A tyrosine stands out at the centre of this binding site. It lies on a strand of the target, with a leucine on the same strand and prolines close by, and it offers a binder both an aromatic face and a polar hydroxyl. The target is a DUF4262 domain-containing protein from Planctomycetia, and the sequence shown may be only one domain of it. All structures and binding outcomes below were computed; none was measured.

Target sequence: MKKFTPESYSAEVIRNIRLHGFHLTYVPAEEEPSFCYSTGLFETAGIPELFISSLPPALSGELAHSYARRFKASSPPVGQRIEKEKTDPFDYYLINVELADLREYVLASIKYYEDRPFSYLQLVFPDIDMLFPHEQGYDYDQVILGDYSGIGYLKR

Starting binder sequence: SKEYRQAWAYATLSALKEGRIVSYDNETVFEYSRENFSVVMPLSQLVKEAIEAAELIFKGDPEVLEKIRKYLEEDNPEEIIEKIEELLEKFLEQ

A model of the two together, with the target as the first chain:
Amino acid sequence: MKKFTPESYSAEVIRNIRLHGFHLTYVPAEEEPSFCYSTGLFETAGIPELFISSLPPALSGELAHSYARRFKASSPPVGQRIEKEKTDPFDYYLINVELADLREYVLASIKYYEDRPFSYLQLVFPDIDMLFPHEQGYDYDQVILGDYSGIGYLKR
Amino acid sequence: SKEYRQAWAYATLSALKEGRIVSYDNETVFEYSRENFSVVMPLSQLVKEAIEAAELIFKGDPEVLEKIRKYLEEDNPEEIIEKIEELLEKFLEQ
Repeated sequence: MKKFTPESYSAEVIRNIRLHGFHLTYVPAEEEPSFCYSTGLFETAGIPELFISSLPPALSGELAHSYARRFKASSPPVGQRIEKEKTDPFDYYLINVELADLREYVLASIKYYEDRPFSYLQLVFPDIDMLFPHEQGYDYDQVILGDYSGIGYLKR
Repeated sequence: SKEYRQAWAYATLSALKEGRIVSYDNETVFEYSRENFSVVMPLSQLVKEAIEAAELIFKGDPEVLEKIRKYLEEDNPEEIIEKIEELLEKFLEQ
């Protein structure tokens, strides 16, 4: 495997958008937890790009592809629990996240879109016991950069 | 839930099996690639992620968690990964 330069990575992003409708970037954990984000969905599918933190690469990729198929050319629900499809491992939430809060993260999208507009949603997933971050007993270290504040109310 | 643990185990195992460990001049890295998706990380980071995944999957099983702890004490990174792969394969066989 060769290391990417900024130029060769940009070419890879463009190639994947052309061939597959979007590119996925995974950044492994160092001081911060890992994260994955899409580039291209806003342009090709008419839906927000997707940001996922703290999941392994294959699982992140499967969720991003599921999101793209499920919500293509529609308005994904924001701030409400989304029931999983058969091929998804869990329910999840999609929350709004400001580009200002992703500026240090979604570098490939910033480069690709330049001065064109785009937006992101963050996928929020449950822990191994199916508890979400607002639920009592939640036990996972998920980084949430988006607006999760309205979801803290648990309806019985 | 068993299905969630299976999905996490499968995703972890798939990444480990589809990727490869490669030595460059003065570093060893893990590479994982598929159609619209490429990952490169230090081998030490792969070990951390594999151990974390195993600990989550086997939460509540102190015998297995102790086995995982022993992997960290006695084995080199590549051997740790191999043992984690075997552990996950056995879990998925149930």

The tyrosine is Tyr26. In the starting design, a minibinder, it was contacted by Phe37 and Val39 from the binder's third strand and by a hydrogen bond from Glu49 on its second helix. Around this centre lay a greasy patch formed by the target's Leu55, Pro56, Pro57 and Leu59, which met the binder's Trp8 and Tyr32. At one edge, the target's Ile128 and Asp129 met the binder's first helix. At another, the target's Asn16, His20 and His65 met a binder loop containing Glu35 and Asn36. Each trial below altered the best design so far, called the parent.

## Trial 1: glutamate 49 to tyrosine

The glutamate 49 to tyrosine substitution was predicted to reduce affinity for the target, by a plain margin. Residue 49 sat on the binder's second helix, where the glutamate side chain hydrogen-bonded to the target's Tyr26. The replacement could not be placed reliably, so its new contacts are unknown. A likely reason is that tyrosine gave up the charged acid that had served Tyr26 and put a bulky ring in its place. The parent was unchanged.

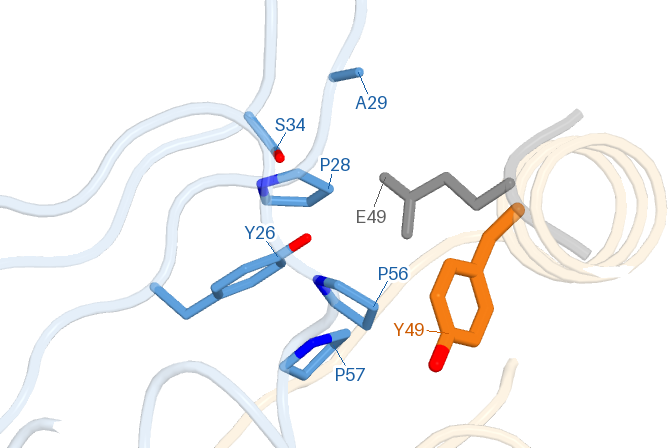
Close-up of glutamate 49 to tyrosine, with the old side chain in gray, the new one in orange and target residues including Tyr26, Pro56 and Pro57 in blue. These views use one predicted model apiece and draw its polar contacts as dashes; the text follows the consensus of the predictions, so the two can differ.

## Trial 2: phenylalanine 37 to methionine, alanine 53 to histidine

It was through phenylalanine 37 to methionine and alanine 53 to histidine that the binder was modified, and its predicted affinity for the target rose plainly. Phe37, on the third strand, had rested against the target's Leu24, Tyr26, Cys36, Pro57 and Gly61. Met37 kept Leu24, Tyr26 and Pro57 but lost the other two. On the second helix, Ala53 had made no lasting contact, whereas His53 lay against the target's Pro56.

Nearby, the binder's Asn36 gained a backbone hydrogen bond to Asn16 and contact with Leu24, while its Ala11 lost Ala58. The new contact with Pro56 may have helped, since histidine offers a ring where alanine has only a methyl group, but the two edits were not separated and neither can be credited alone. This design became the parent.

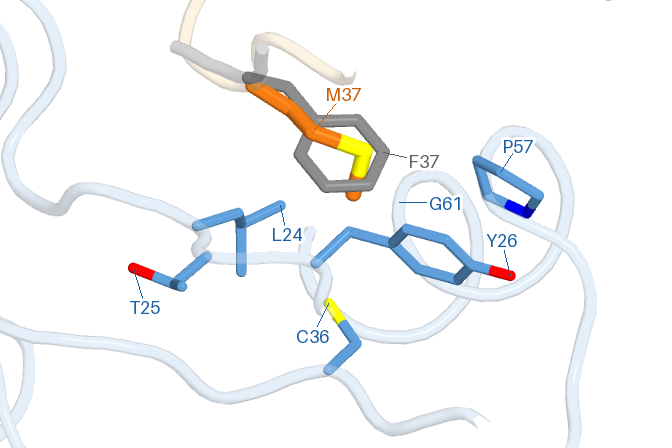
Close-up of phenylalanine 37 to methionine, with the target's Leu24, Tyr26, Cys36, Pro57 and Gly61 among the residues drawn.

## Trial 3: glutamate 35 to aspartate, asparagine 36 to glycine

After glutamate 35 to aspartate and asparagine 36 to glycine, the binder was predicted to bind tighter, again by a plain margin. Both residues sat in the loop leading into the third strand. Glu35 had touched the target's His20 and hydrogen-bonded to it. Asp35 turned to His65 instead, touching it and reaching it with a backbone hydrogen bond.

Asn36 had used its side chain to hydrogen-bond to His65 and to the backbone of Phe22, and had also touched Asn16, His20 and Leu24. Gly36 had no side chain to do any of this. Its backbone, however, kept the hydrogen bonds to Asn16 and Leu24 and added one to His23. Elsewhere, the binder's Arg34 lost a salt bridge with Glu62. The small size of glycine may have let the loop settle on backbone bonding, though the paired edits leave their separate shares unknown. This design became the parent.

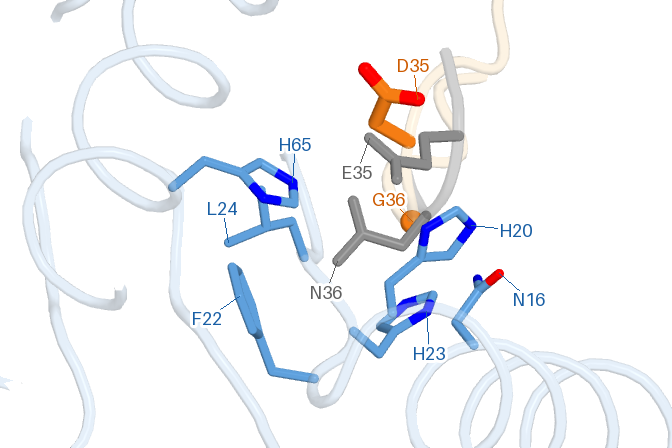
Close-up of asparagine 36 to glycine and glutamate 35 to aspartate, with the target's Asn16, His20, Phe22, His23, Leu24 and His65 drawn.

## Trial 4: alanine 11 to glycine, serine 38 to threonine

The binder bearing alanine 11 to glycine and serine 38 to threonine was predicted to perform like the parent. Ala11, on the first helix, had rested on the target's Leu59; Gly11 made only slight contact with Ala58. On the third strand, Ser38 touched Phe4 and hydrogen-bonded to Glu12, and Thr38 did both as well.

Serine and threonine share a hydroxyl group, which probably explains why the contacts at position 38 survived. The model also lost the salt bridge from the binder's Arg5 to Asp129 and the backbone hydrogen bond from Gly36 to His23, with no clear net cost. The parent was kept.

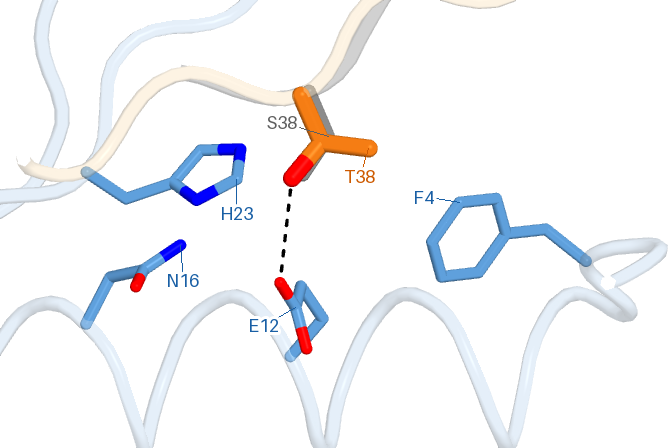
Close-up of serine 38 to threonine, with the target's Phe4, Glu12, Asn16 and His23 drawn.

## Trial 5: tyrosine 4 to serine

Applied to the parent, tyrosine 4 to serine was predicted to favor binding, by a plain margin. Tyr4, near the start of the first helix, had spread over the target's Phe90, Pro126, Asp127, Ile128 and Met130, and its side chain had hydrogen-bonded to the backbone of Pro126. Ser4 touched only Ile128 and Met130. Elsewhere, the binder's Val40 picked up contact with Met1.

Because this edit stood alone, the predicted gain belongs to it, yet the contacts do not explain it: far more was lost than gained at the site itself. One possibility is that the large ring had been a poor fit that the small serine relieved. This design became the parent.

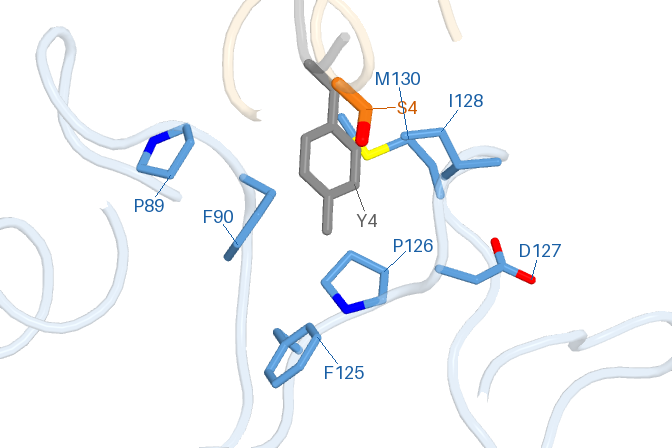
Close-up of tyrosine 4 to serine, with target residues including Phe90, Pro126, Asp127, Ile128 and Met130 drawn.

## Trial 6: serine 38 to threonine, glutamate 49 to tyrosine

When serine 38 to threonine and glutamate 49 to tyrosine were introduced, the complex with the target was predicted to be far weaker. In the parent, Ser38 touched Phe4 and hydrogen-bonded to Glu12, while Glu49 hydrogen-bonded to Tyr26. Neither new side chain could be positioned with confidence.

Threonine 38 had shown no clear cost in Trial 4, and tyrosine 49 had been unfavorable alone in Trial 1. Suspicion therefore falls on the loss of the acid beside Tyr26, though this pairing does not prove it. The parent was kept.

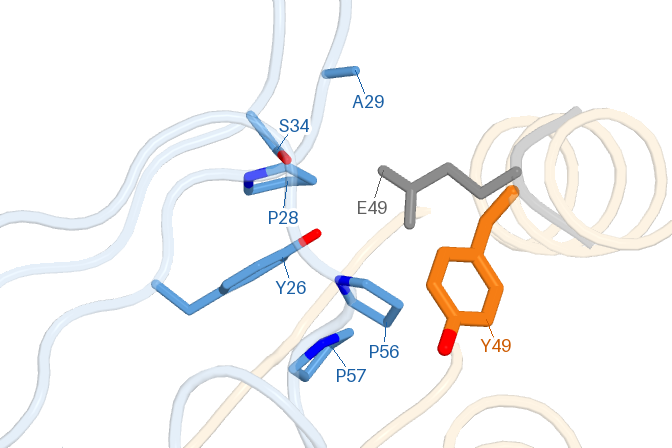
Close-up of glutamate 49 to tyrosine, with target residues including Tyr26, Pro28, Pro56 and Pro57 drawn.

## Trial 7: glycine 19 to threonine, valine 64 to threonine

The glycine 19 to threonine and valine 64 to threonine substitutions were predicted to reduce affinity for the target by a large margin. Gly19 sat in a loop after the first helix and Val64 on the third helix, and neither had a lasting contact with the target. The model gave no dependable placement for either threonine.

Any harm probably came through the binder's own fold. Threonine adds bulk at position 19 and polarity at position 64, but this trial cannot say which mattered. The parent was kept.

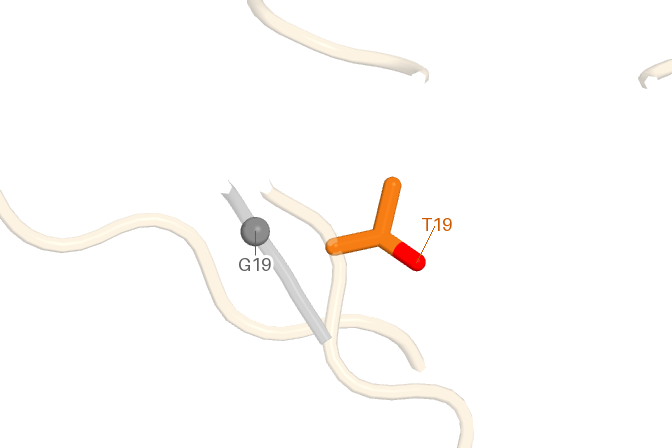
Close-up of glycine 19 to threonine, with no target residue close enough to be drawn.

## Trial 8: threonine 12 to glutamate, glycine 19 to threonine

It was through threonine 12 to glutamate and glycine 19 to threonine that the binder was modified, and its predicted affinity for the target fell sharply. Thr12, on the first helix, had no lasting contact with the target, and neither did Gly19. The new side chains were again left without a trustworthy position.

Glutamate brought charge and length to position 12, while threonine brought bulk to position 19. Either could have disturbed the binder, and the contacts do not separate them. The parent was kept.

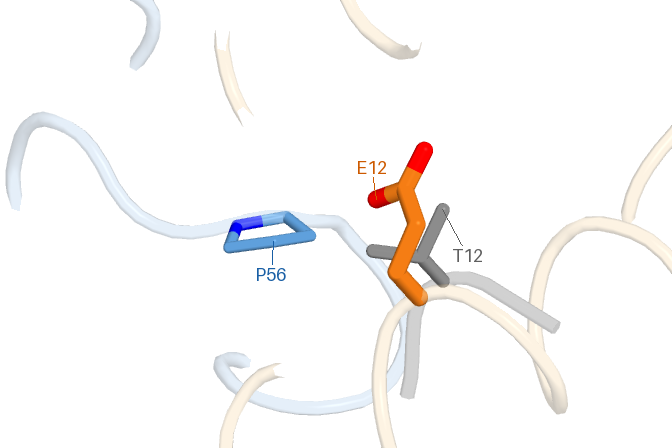
Close-up of threonine 12 to glutamate, with the target's Pro56 drawn.

## Trial 9: serine 1 to histidine, glutamate 27 to glutamine

After serine 1 to histidine and glutamate 27 to glutamine, the binder was predicted to bind much more loosely. Ser1, at the start of the chain, had paired backbone to backbone with the target's Ile128 and touched Met130. His1 lost both and instead touched Asp129, its side chain hydrogen-bonding to that residue's backbone. Glu27, on the second strand, had only grazed Lys2, and Gln27 made no lasting contact.

The larger histidine may have displaced the chain end from its pairing with Ile128. Glutamine also removed a negative charge near a lysine, so the blame stays shared. The parent was kept.

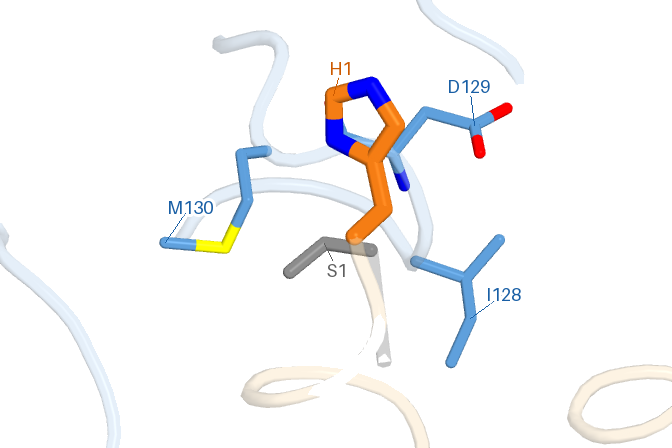
Close-up of serine 1 to histidine, with the target's Ile128, Asp129 and Met130 drawn.

## Trial 10: arginine 34 to lysine

The binder bearing arginine 34 to lysine was predicted to perform like the parent. Arg34, at the end of the second strand, had no lasting contact with the target in this parent, and Lys34 had none either. Both side chains are long and positively charged, so little is likely to have changed. The parent was kept.

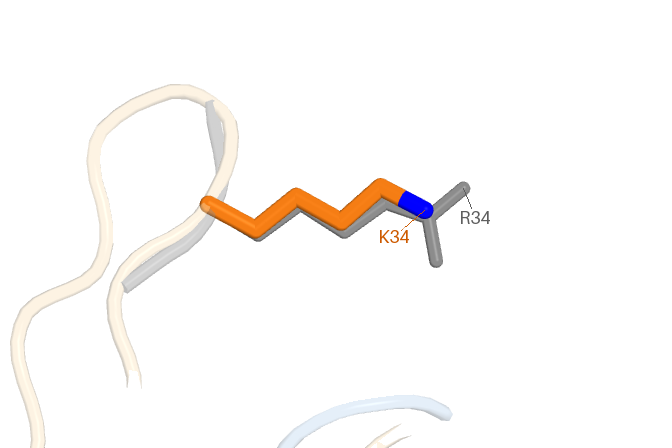
Close-up of arginine 34 to lysine, with no target residue close enough to be drawn.

## Trial 11: glycine 19 to threonine

Applied to the parent, glycine 19 to threonine was predicted to disfavor binding strongly. The loop glycine did not touch the target, and the threonine could not be placed reliably. Here the edit stood alone, so the large predicted loss is its own.

The likeliest cause is indirect: glycine has no side chain, and the added bulk may have upset the loop. This makes position 19 a sufficient explanation for Trials 7 and 8, without clearing their partner edits. The parent was kept.

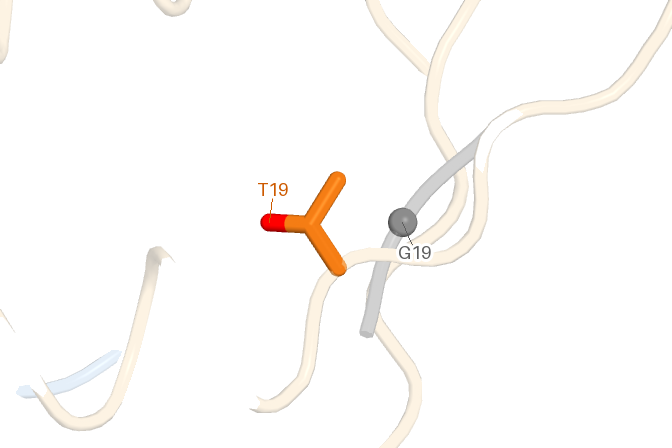
Close-up of glycine 19 to threonine as a single edit, with no target residue close enough to be drawn.

## Trial 12: leucine 56 to arginine

When leucine 56 to arginine was introduced, the complex with the target was predicted to be far weaker. Leu56, on the second helix, had rested against the target's Ile128 and Tyr140. Arg56 kept Tyr140, lost Ile128, and gained a side-chain hydrogen bond to the backbone of Asp139. The binder's Tyr32 also gained contact with Ala58.

The new hydrogen bond evidently did not compensate in the prediction. A charged side chain was probably a poor substitute for a greasy one beside Ile128. The parent was kept.

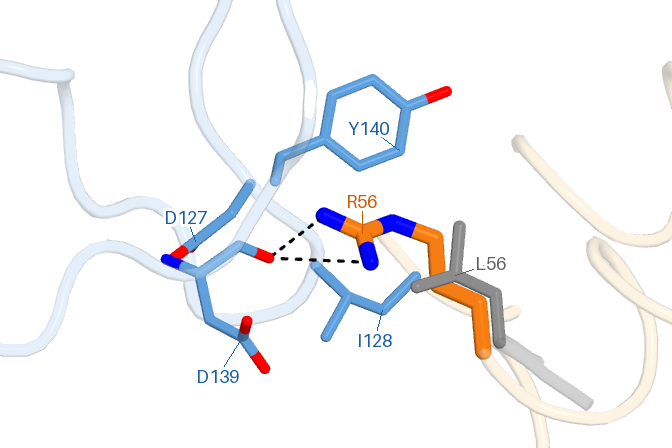
Close-up of leucine 56 to arginine, with the target's Asp127, Ile128, Asp139 and Tyr140 drawn.

## Trial 13: valine 40 to isoleucine, methionine 41 to leucine

The valine 40 to isoleucine and methionine 41 to leucine substitutions were predicted to reduce affinity for the target by a large margin. Both residues sat on the third strand, Val40 against the target's Met1 and Lys3, and Met41 against Pro28. Neither replacement had a position that could be trusted.

All four side chains are hydrophobic, so a change in polarity is an unlikely reason. Size and shape may be involved, but the contacts do not show how, or which edit mattered more. The parent was kept.

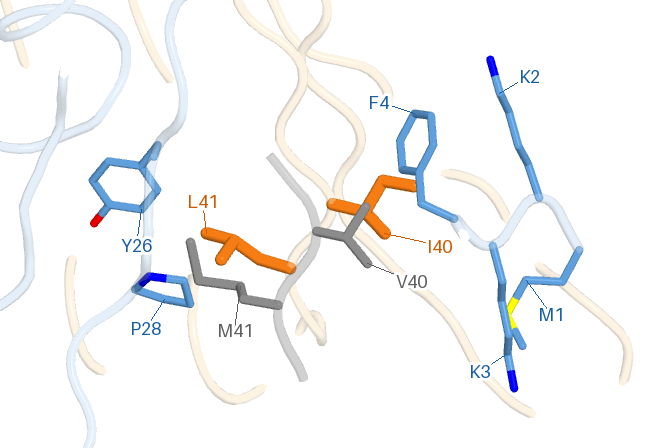
Close-up of valine 40 to isoleucine and methionine 41 to leucine, with target residues including Met1, Lys3, Phe4 and Pro28 drawn.

## Trial 14: glutamate 18 to asparagine

It was through glutamate 18 to asparagine that the binder was modified, and its predicted affinity for the target fell plainly. Residue 18, near the end of the first helix, had no lasting contact with the target before or after. The one change in contacts lay elsewhere, where the binder's Tyr32 lost its hold on Pro57.

The edit removed a negative charge and shortened the side chain, but how that reached Tyr32, if it did, is not evident. The parent was kept.

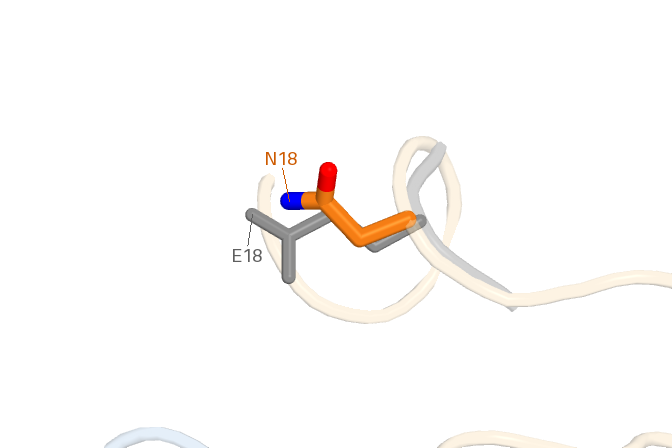
Close-up of glutamate 18 to asparagine, with no target residue close enough to be drawn.

## Trial 15: alanine 7 to asparagine, methionine 37 to aspartate

After alanine 7 to asparagine and methionine 37 to aspartate, the binder was predicted to bind much more loosely. Ala7, on the first helix, had touched the target's Pro89. Met37 had covered Leu24, Tyr26 and Pro57. The positions of both new side chains were too uncertain to read.

Both edits put polar groups where hydrophobic ones had met the target, and aspartate added a charge as well. That mismatch probably contributed, though the two shares cannot be divided. The parent was kept.

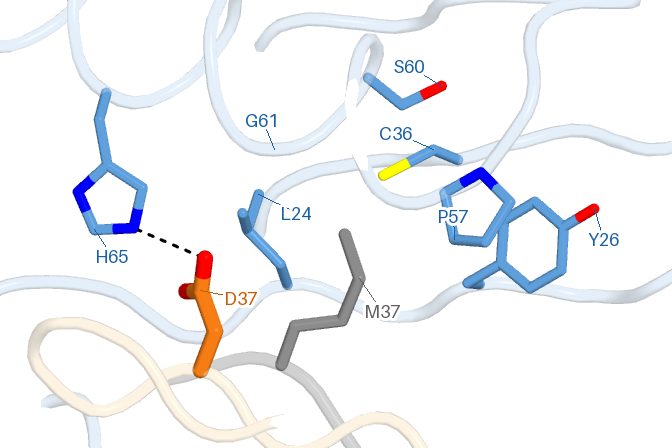
Close-up of methionine 37 to aspartate, with target residues including Leu24, Tyr26, Cys36 and Pro57 drawn.

## Trial 16: methionine 37 to leucine, valine 39 to glycine

The binder bearing methionine 37 to leucine and valine 39 to glycine was predicted to underperform the parent by a large margin. Met37 had rested on Leu24, Tyr26 and Pro57, and its strand neighbor Val39 on Tyr26 and Pro57. The new contacts could not be determined.

Glycine left no side chain at position 39 to cover Tyr26 and Pro57, which is a plausible source of the loss. Leucine 37 kept a hydrophobic side chain, but it was never tried alone. The parent was kept.

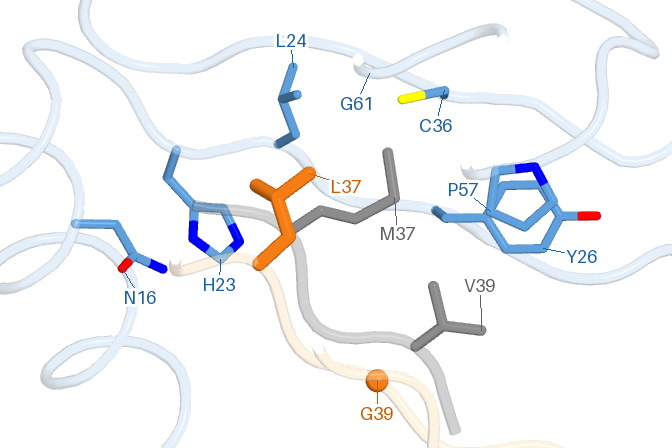
Close-up of methionine 37 to leucine and valine 39 to glycine, the variant laid onto the earlier design's pose, with target residues including Leu24, Tyr26 and Pro57 drawn.

## The best design

The overall best was the design from Trial 5, which carried serine 4, aspartate 35, glycine 36, methionine 37 and histidine 53. It was predicted to bind far better than the starting design.

Best binder sequence: SKESRQAWAYATLSALKEGRIVSYDNETVFEYSRDGMSVVMPLSQLVKEAIEHAELIFKGDPEVLEKIRKYLEEDNPEEIIEKIEELLEKFLEQ

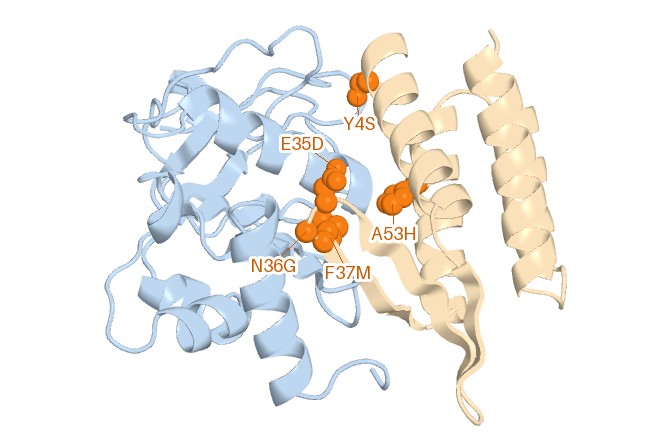
The whole final complex, with the target in pale blue, the binder in pale orange, and the side chains that differ from the start shown as orange spheres.

## What this target wants from a binder

The predictions favor a hydrophobic strand laid over Tyr26, Leu24 and Pro57. Methionine 37 and valine 39 filled that role in the best design. Aspartate at 37 and glycine at 39 appeared only in losing pairs, so avoiding them is sensible but not proven. Beside them, glutamate 49 is favored for its hydrogen bond to Tyr26, and tyrosine there was predicted to lose both alone and in company.

Near Ile128, the predictions favor a greasy leucine at 56 over a charged arginine, and a small serine at 4 over a bulky tyrosine. Serine 1, with its backbone pairing to Ile128, also looks worth keeping, though histidine was tested there only alongside another edit. In the loop facing Asn16, His23 and His65, aspartate 35 and glycine 36 were favored as a pair, with backbone hydrogen bonds to the target. A hydroxyl at 38 suits Glu12, with serine the safer choice.

Positions away from the target matter too. The predictions strongly favor glycine at 19 over threonine and, less strongly, glutamate at 18 over asparagine, while position 34 accepted either arginine or lysine. Contact counting alone would mislead here: trimming tyrosine 4 removed contacts and was still predicted to help.